# Computed effects of sequence changes in a minibinder against a YbjN domain-containing protein

The target is a YbjN domain-containing protein from *Corynebacterium nuruki*, and the binder is a 94-residue minibinder.

Target sequence (possibly one domain of the protein): MRLDALTGLLDEAEVDYQISNGVAVVVLPGEKRLKTNALFIPQDGMFRVEAFVCRAVEEAHTEVYRLLLQHNRRAFGVHYTLDNNNDIYLAGQLPDSVTAEDIQRVLGQILELADGDFNHILELGFESSIRREWKWRLKRGEPTFNLAAFQRLRPDYEEGRPESPVAPGEGTLPPAPGQ

Starting binder sequence: SRAARARAFSFLAKKVYDAILDGDDDLDDILDDVFDKYGLDLDDDDYREIYEEIRELFRQLEEEGSFMELFFQFIYGGEFDDIEVAVEQVQEQL

Predicted complex (target, then binder):
């Protein structure tokens, strides 16, 4: 598919895009992951879709990659993969015969996976860093809004218990900031 | 390349962040220690620009507080990578 045919398909799908170096880029705002760039790359007889999700995980590689592979079973048009730096992407190759509805469905799938899985990938793959930041913020009385999705990793976490206020002088854990 | 520079920035910013979490040292001391650890010469214009960009990022995080709320988006999620960097990163591997 040539670039002009690909952008014509995006126009029919009523999708805003930008062009960079022969690639059409669709920016997808999210709730948990603030934005995802979906790249549409022209190729002979098809096009490629690529979306960066997350930097290479620091730990729990087996658990993270199992999660990604299990979620690939339900993915439409794109699948989790690693690049040469082990950064996590969604990628797919789609034929010239795709419709504007297929494009909208692929974009919905990219957003559902990238935004929906982001905090779970972080919780597994950066557990030690998140636990260290919990300790650092609680020790200093700093706000913990950015850690609201990671309550399980706080030092005083008790499974199945509602979040409890901390003692006076240690600060009260505020609710998660809106995204 | 812009992609190589962005990867260097993200790597070094993470090392500065880890050092902040490990101690109470001054930001300029942390930056100097991280750049010294990796043998990065500030006479190189690219490394000097990266140094100042990281310094300004963490100064803004200290001043506003709200940037720490987005740190995971910035460092792990590539939130601040521009579109040209995102395209170059993919094209280098195709």
């Amino acid at each position: 598919m040539r670039l002009d045919a690909l952008t014509g398909l995006l126009d029919e799908a009523e999708v805003d895009y930008q062009i960079s170096n022969g690639v059409a880029v669709v920016v997808l705002p999210g709730e948990k992951r603030l934005k995802t760039n979906a790249l549409f790359i022209p190729q002979d007889g098809m096009f490629r879709v690529e979306a960066f999700v997350c930097r290479a995980v620091e730990e729990a590689h087996t658990e993270v990659y199992r999660l990604l592979l299990q979620h690939n079973r339900r993915a439409f048009g794109v699948h989790y993969t690693l690049d040469n730096n082990n950064d996590i992407y969604l990628a797919g190759q789609l034929p010239d015969s795709v419709t504007a509805e297929d494009i909208q469905r692929v974009l919905g799938q990219i957003l559902e996976l990238a935004d929906g899985d982001f905090n779970h990938i972080l919780e597994l793959g950066f557990e030690s860093s998140i636990r260290r930041e919990w300790k650092w913020r609680l020790k200093r009385g700093e706000p913990t809004f950015n850690l609201a999705a990671f309550q399980r990793l706080r030092p005083d976490y008790e499974e199945g218990r509602p979040e409890s206020p901390v003692a006076p002088g240690e600060g009260t854990l505020p609710p998660a900031p809106g995204q | 390349s812009r992609a190589a520079r962005a990867r260097a920035f993200s790597f070094l910013a993470k090392k500065v962040y880890d050092a902040i979490l490990d101690g109470d040292d001054d930001l300029d001391d942390i930056l100097d220690d991280v750049f010294d650890k990796y043998g990065l010469d500030l006479d190189d214009d690219d490394y000097r620009e990266i140094y100042e960009e990281i310094r300004e990022l963490f100064r803004q995080l200290e001043e506003e507080g709200s940037f720490m709320e987005l740190f995971f988006q910035f460092i792990y999620g590539g939130e601040f990578d521009d579109i040209e960097v995102a395209v170059e990163q993919v094209q280098e591997q195709l």

Every structure and every binding outcome described here was computed, not measured.

## Round 1: D18F/Q73E

Two binder residues were changed in the starting design. Asp18, in helix 1, formed a salt bridge with the target's Arg132. Gln73, in helix 4, used its side chain to hydrogen-bond to the backbone of target Lys32 and Leu34, and lay against Arg33, Leu34 and Phe118.

Applied to the starting design, D18F/Q73E was predicted to disfavor binding, and the start remained the current lead. Phe18 still lay against Arg132 but could not pair with its charge, while Glu73 had no lasting contact. The whole pose also moved. Loss of the Asp18 charge pair probably contributed, though this round cannot separate the two changes.

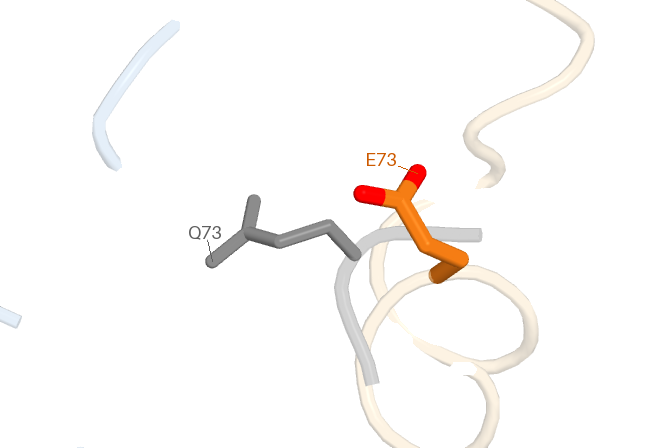
Close-up of Q73E, old side chain gray and new one orange, with the old binder laid onto the new pose; target residues would be blue, but none is close enough to be drawn. Throughout, dashed lines are the polar contacts of just the one model drawn; some don't hold up in repeat predictions, and the text doesn't count them.

## Round 2: V90N

Val90, in helix 5 of the binder, packed against the target's Leu39, Glu50 and Tyr89. The change put a polar amide in its place.

The predicted affinity class for V90N was compromised, so the current lead stood. Asn90 hydrogen-bonded to target Glu50 and touched Ile41, but the contacts with Leu39 and Tyr89 were gone. A likely reason is that a polar side chain is a poor substitute for a hydrophobic one beside Leu39.

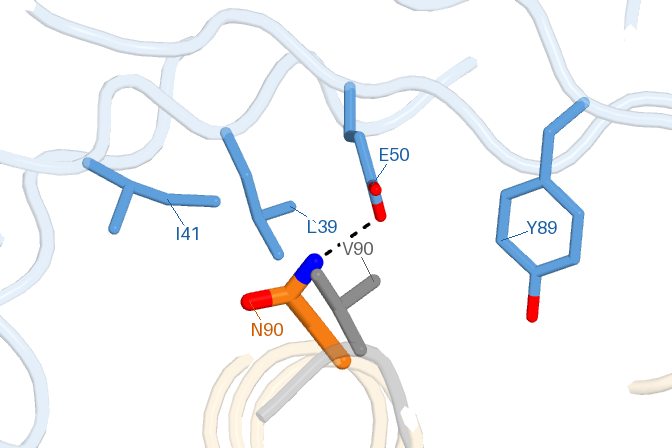
Close-up of V90N with target residues Leu39, Ile41, Glu50 and Tyr89.

## Round 3: E84H

Glu84, also in helix 5 of the binder, only grazed the target's Ser20. Histidine replaced it.

The model suggested that E84H does not affect recognition of the target, and the change was not carried forward. His84 did gain a hydrogen bond to Ser20 and sat more firmly against it. One small polar contact may simply be too little to shift the prediction.

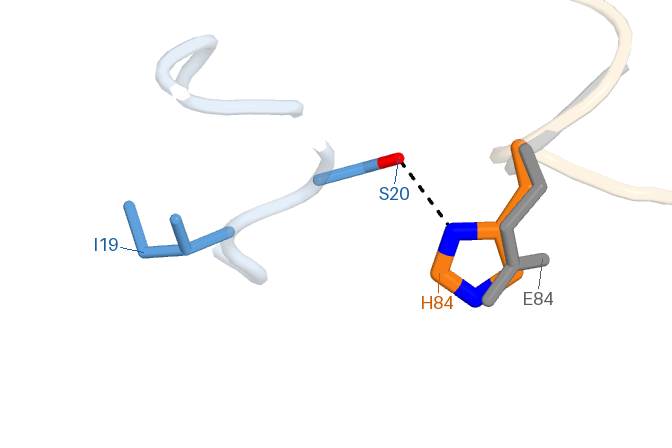
Close-up of E84H with target residues Ile19 and Ser20.

## Round 4: I20L

Ile20, in helix 1 of the binder, had only marginal contact with the target's Trp136. Leucine is a hydrophobic residue of the same size.

Applied to the current lead, I20L was predicted to be binding-neutral, and the lead was kept. Leu20 touched Trp136 as lightly as Ile20 had. The likely reason is that little changed: one aliphatic side chain replaced another where contact was already slight.

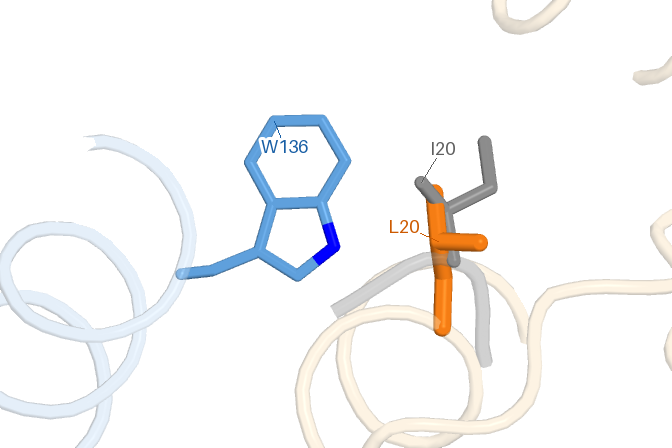
Close-up of I20L with target residue Trp136.

## Round 5: D22E/V87A

Asp22, in helix 1 of the binder, formed a salt bridge with the target's Arg132. Val87, in helix 5, packed against Ser20, Val23 and Leu39. The first change kept the charge on a longer side chain; the second trimmed a hydrophobic one.

The predicted affinity class for D22E/V87A was compromised, and the current lead stayed in place. Glu22 kept the salt bridge, whereas Ala87 reached only Ser20. The smaller hydrophobic surface at position 87 is the likelier cause, but neither change was tested alone.

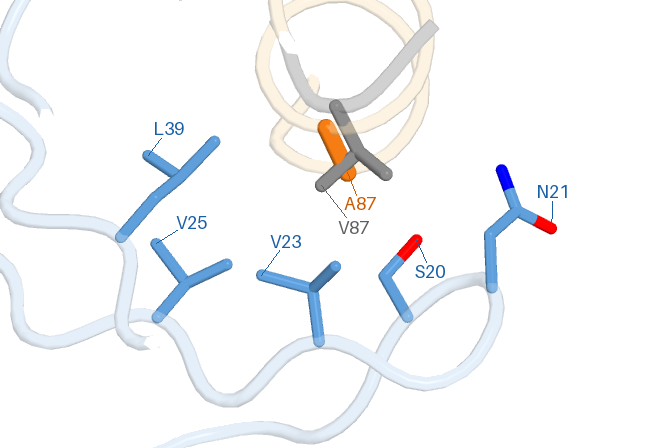
Close-up of V87A with target residues Ser20, Asn21, Val23, Val25 and Leu39.

## Round 6: Q73N

This change returned to Gln73 in helix 4, whose side chain hydrogen-bonded to the backbone of target Lys32 and Leu34 and packed against Arg33, Leu34 and Phe118. Asparagine has the same amide on a shorter side chain.

The model suggested that Q73N does not affect recognition of the target, and Gln73 was retained. Asn73 kept both hydrogen bonds and the contact with Leu34, but lost those with Arg33 and Phe118. Keeping the amide probably preserved what mattered most here.

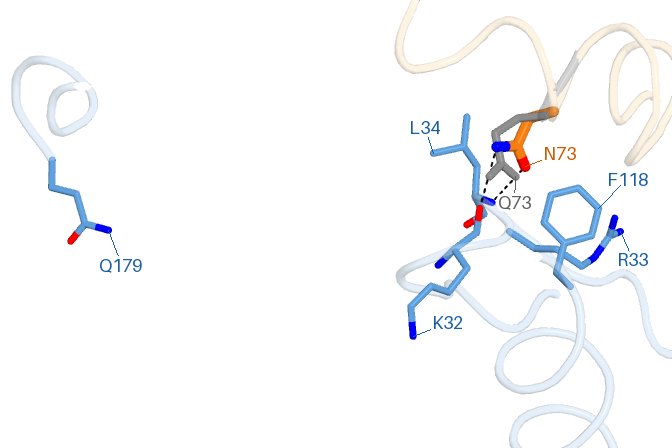
Close-up of Q73N with target residues Lys32, Arg33, Leu34, Phe118 and Gln179.

## Round 7: D18S

Asp18, in helix 1, was changed by itself this time. In the current lead it still formed its salt bridge with the target's Arg132, and serine is smaller and uncharged.

Applied to the current lead, D18S was predicted to disfavor binding, and Asp18 was kept. Ser18 hardly met Arg132, and the hydrogen bonds from Gln73 to the backbone of Lys32 and Leu34 disappeared as well. The lost negative charge opposite Arg132 is a likely reason, consistent with the outcome of D18F/Q73E.

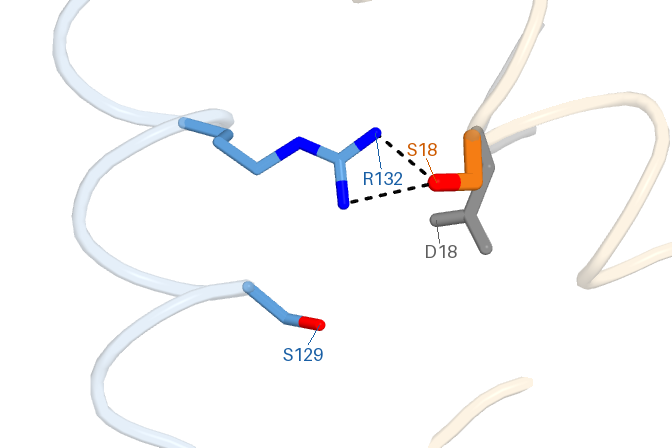
Close-up of D18S with target residues Ser129 and Arg132.

## Round 8: F80Q

Phe80 lies in the binder loop between helices 4 and 5, where it had no lasting contact with the target. The change replaced a large aromatic side chain with a polar, uncharged one.

The predicted affinity class for F80Q was improved, and the design carrying Gln80 became the current lead. The pose shifted. The backbone of residue 80 now hydrogen-bonded to target Asn37, and its side chain lay against Phe52. Glutamine may suit this loop better than a hydrophobic ring without a partner.

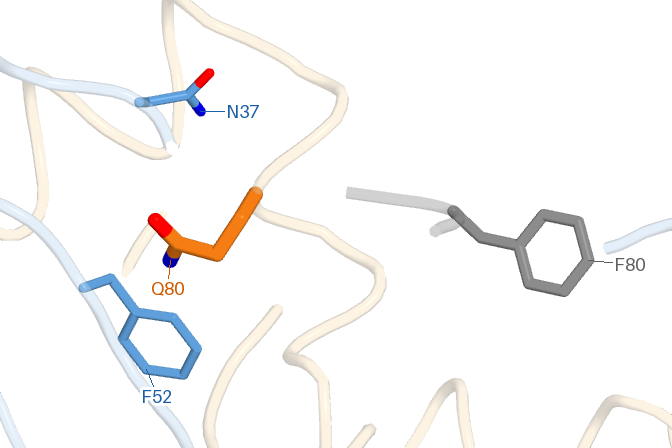
Close-up of F80Q, the old binder laid onto the new pose, with target residues Asn37 and Phe52.

## Round 9: L61H/F72L

Leu61, in helix 3 of the binder, had no lasting target contact. Phe72, in helix 4, packed against the target's Asn146 and Phe150 in the new lead.

The model suggested that L61H/F72L does not affect recognition of the target, and neither change was carried forward. His61 remained without a contact, and Leu72 kept Asn146 but lost Phe150. Leucine is still hydrophobic, which may be why the smaller side chain was tolerated.

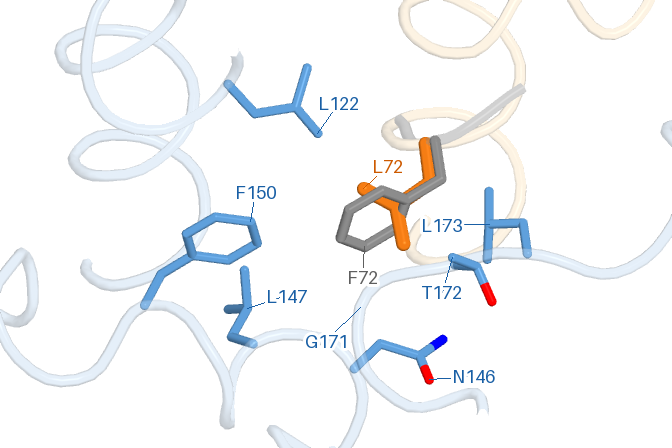
Close-up of F72L with target residues Leu122, Asn146, Leu147, Phe150, Gly171, Thr172 and Leu173.

## Round 10: F67Y/F74Y

Phe67, in the loop before helix 4, packed against the target's Trp136. Phe74, in helix 4, just brushed Arg55. Both changes kept the aromatic ring and added a hydroxyl.

Applied to the current lead, F67Y/F74Y was predicted to favor binding, and the double change became the new lead. Tyr67 stayed against Trp136. Tyr74 packed against Arg55, and its backbone hydrogen-bonded to the same residue. Tyrosine probably suits these sites because it stays aromatic while tolerating polar surroundings, but the two contributions cannot be separated.

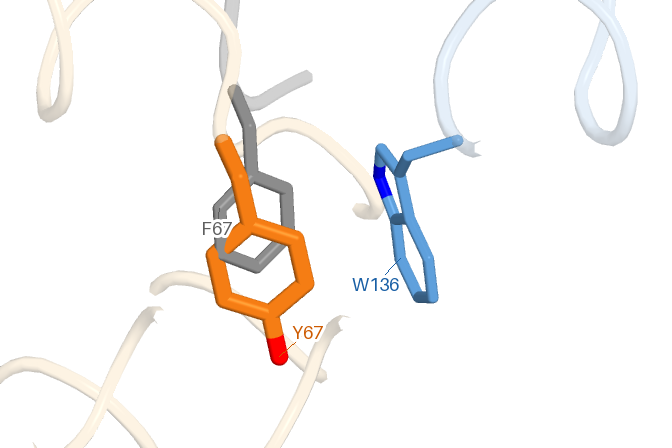
Close-up of F67Y with target residue Trp136.

## Round 11: D81W/E84H/Q89R

Asp81, in the loop before helix 5, formed a salt bridge with the target's Lys35. In helix 5, Glu84 grazed Ser20, and Gln89 had slight contact with Arg55, Asp83, Asp87 and Tyr89.

The predicted affinity class for D81W/E84H/Q89R was severely compromised, and the current lead stood. Trp81 packed against Lys35 and made a backbone hydrogen bond to it, His84 hydrogen-bonded to Ser20, and Arg89 made only light contact with Phe52 and Tyr89. Losing the Asp81 charge pair is a plausible cause. E84H had been neutral alone in an earlier lead, but the other two changes were not isolated.

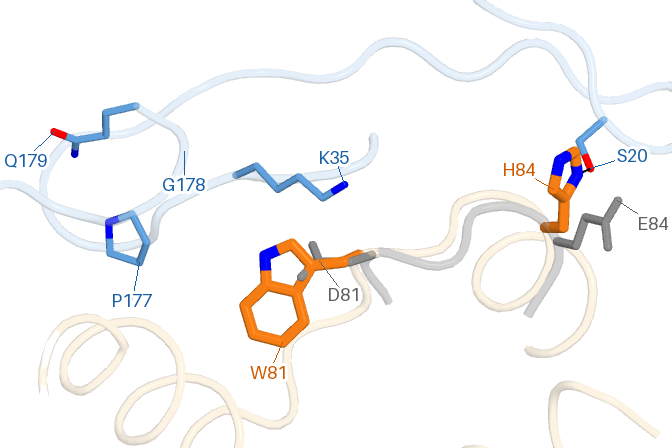
Close-up of D81W and E84H with target residues Ser20, Lys35, Pro177, Gly178 and Gln179.

## Round 12: S10E/I83F

Ser10, in helix 1 of the binder, had marginal contact with the target's Arg55. Ile83, in helix 5, packed against Val25. The changes introduced a negative charge and a larger, aromatic side chain.

The model suggested that S10E/I83F hinders recognition of the target, so both original residues stayed. Yet Glu10 formed a salt bridge with Arg55, and Phe83 packed against Gln18, Val25 and Val27. These contacts do not explain the poorer prediction, and the round does not show which change was responsible.

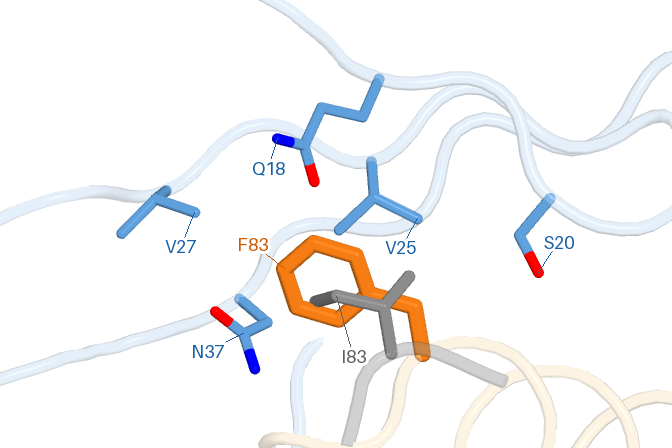
Close-up of I83F with target residues Gln18, Ser20, Val25, Val27 and Asn37.

## Round 13: Q80E

Gln80, in the loop before helix 5, packed against the target's Phe52, and its backbone hydrogen-bonded to Asn37. Glutamate is similar in size but negatively charged.

Applied to the current lead, Q80E was predicted to disfavor binding, and Gln80 was kept. Glu80 formed a salt bridge with Arg55, but its contacts with Asn37 and Phe52 were lost, as were backbone hydrogen bonds from Tyr74 and Ile75 to Arg55. The new charge pair probably did not make up for those losses.

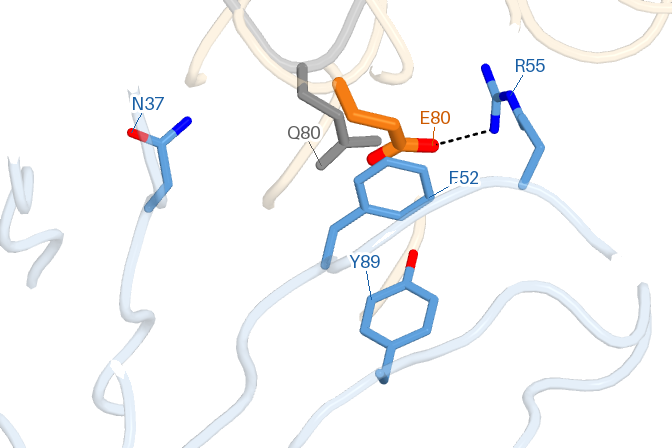
Close-up of Q80E with target residues Asn37, Phe52, Arg55 and Tyr89.

## Round 14: E69S

Glu69, in the loop before helix 4, came only lightly into contact with the target's Pro175, Ala176 and Gly178. Serine is smaller and uncharged.

The predicted affinity class for E69S was unaltered, and the change was not carried forward. Ser69 had only a faint contact with Arg137. Since Glu69 had been making little use of its size or charge, there was probably little to lose.

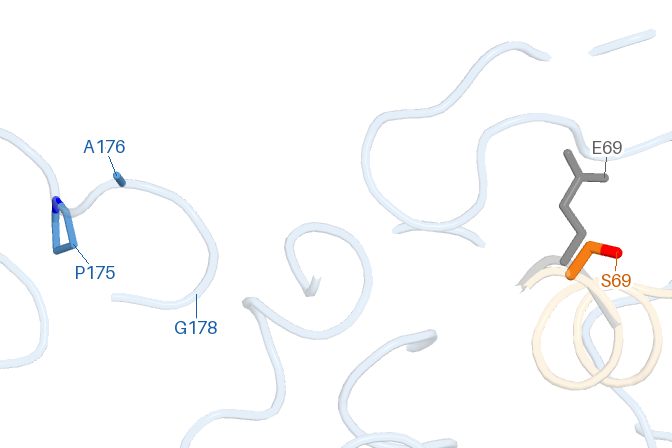
Close-up of E69S with target residues Pro175, Ala176 and Gly178.

## Round 15: E69S/F71L/Q89Y

E69S was now combined with two helix changes. Glu69 had its light contacts with target Pro175, Ala176 and Gly178. Phe71, in helix 4, packed against Ser129, Ile130 and Glu133. Gln89, in helix 5, skimmed Arg55, Asp83, Asp87 and Tyr89.

The model suggested that E69S/F71L/Q89Y enhances recognition of the target, and all three changes entered the new lead. Ser69 hydrogen-bonded to Glu133, Leu71 kept all three of Phe71's contacts, and Tyr89 hydrogen-bonded to Asp83 and Asn85 while packing against the target's own Tyr89. As E69S had been neutral alone, the gain probably came from the other changes or from the combination; the new tyrosine contacts make Q89Y a candidate, not a proven cause.

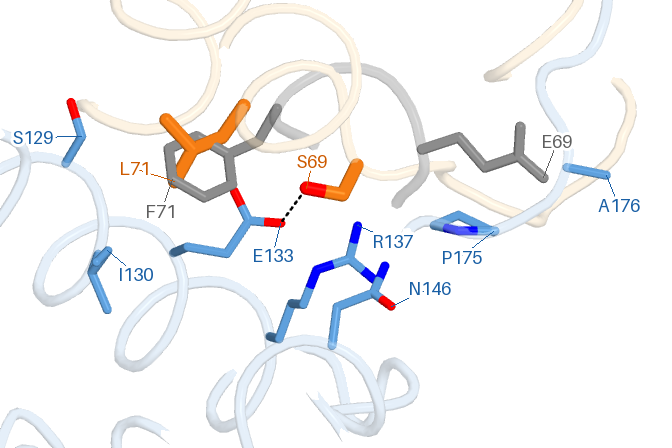
Close-up of F71L and E69S with target residues Ser129, Ile130, Glu133, Arg137, Asn146, Pro175 and Ala176.

## Round 16: Y76I/Q80L

Tyr76, in helix 4 of the binder, packed against the target's Arg33 and Phe118, and its backbone hydrogen-bonded to Arg33. Gln80 packed against Phe52, with its backbone hydrogen-bonded to Asn37. Both changes brought in aliphatic side chains.

Applied to the current lead, Y76I/Q80L was predicted to disfavor binding strongly, and neither change was kept. The pose shifted, Ile76 moved to Phe126 and a backbone hydrogen bond with Arg55, and Leu80 had no lasting contact. Losing polar character at both sites is a plausible reason, but their shares cannot be separated.

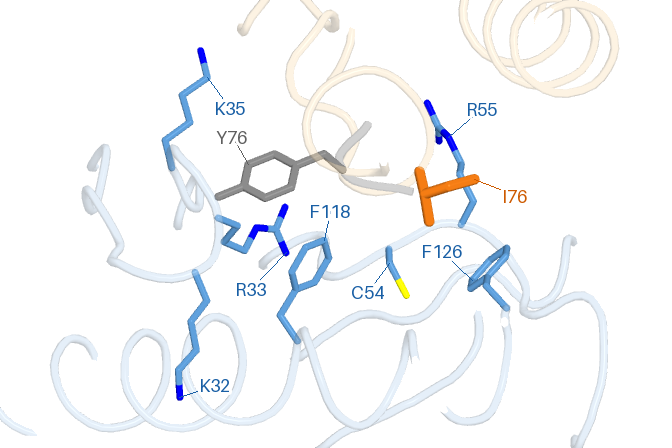
Close-up of Y76I with target residues Lys32, Arg33, Lys35, Cys54, Arg55, Phe118 and Phe126.

## The final design

The best design overall was the lead from E69S/F71L/Q89Y, which also carries F80Q and F67Y/F74Y. It was predicted to bind far better than the start.

Final binder sequence: SRAARARAFSFLAKKVYDAILDGDDDLDDILDDVFDKYGLDLDDDDYREIYEEIRELFRQLEEEGSYMSLLFQYIYGGEQDDIEVAVEYVQEQL

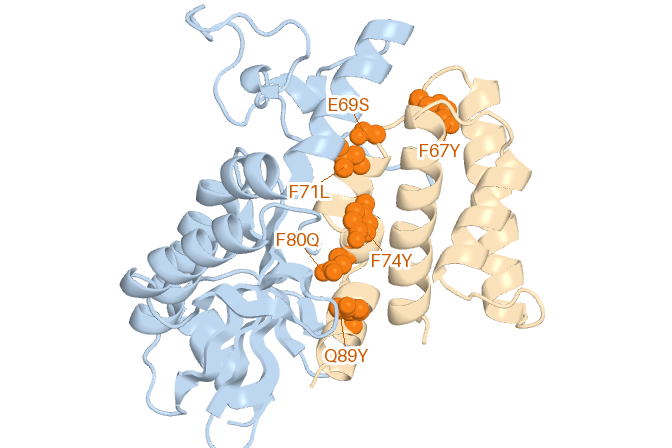
The whole final complex, target pale blue and binder pale orange, with the side chains that differ from the start shown as orange spheres.

## What this target wants from a binder

The predictions favor negative charge from helix 1 facing the target's Arg132. Asp18 and Asp22 supply it, and both replacements of Asp18 accompanied poorer predictions. Nearby, Lys14 pairs with Glu58, and Tyr17 hydrogen-bonds to Glu133 and Arg137.

Helix 4 needs hydrophobic side chains toward Leu122, Phe126, Ile130, Leu147 and Phe150. Leu71, Phe72 and Ile75 fill this role, and leucine at position 72 seemed tolerable. An amide at position 73 can reach the backbone of Lys32 and Leu34, whether from glutamine or asparagine. Tyrosine appears suitable at positions 67 and 74, and probably at 76, though none of these was tested alone.

In the loop before helix 5, uncharged, polar Gln80 was favored over phenylalanine and glutamate; leucine fared badly, but only alongside Y76I. Asp81 is best kept opposite Lys35, with the caution that its replacement came with two other changes.

Helix 5 should set aliphatic residues against the target's strands: Ile83 by Val25, Val87 by Val23 and Leu39, and Val90 by Leu39 and Tyr89. Tyr89 of the binder looks useful beside Asp83 and Asn85, while Gln91 and Gln93 offer amides to Asn21 and Asn84.

What to avoid, on these predictions, is removing the charge opposite Arg132, placing a polar residue at position 90, and probably trimming position 87. Nor should a new contact be taken as a gain in itself: Glu80 and Glu10 each formed a salt bridge with Arg55 in designs predicted to bind less well.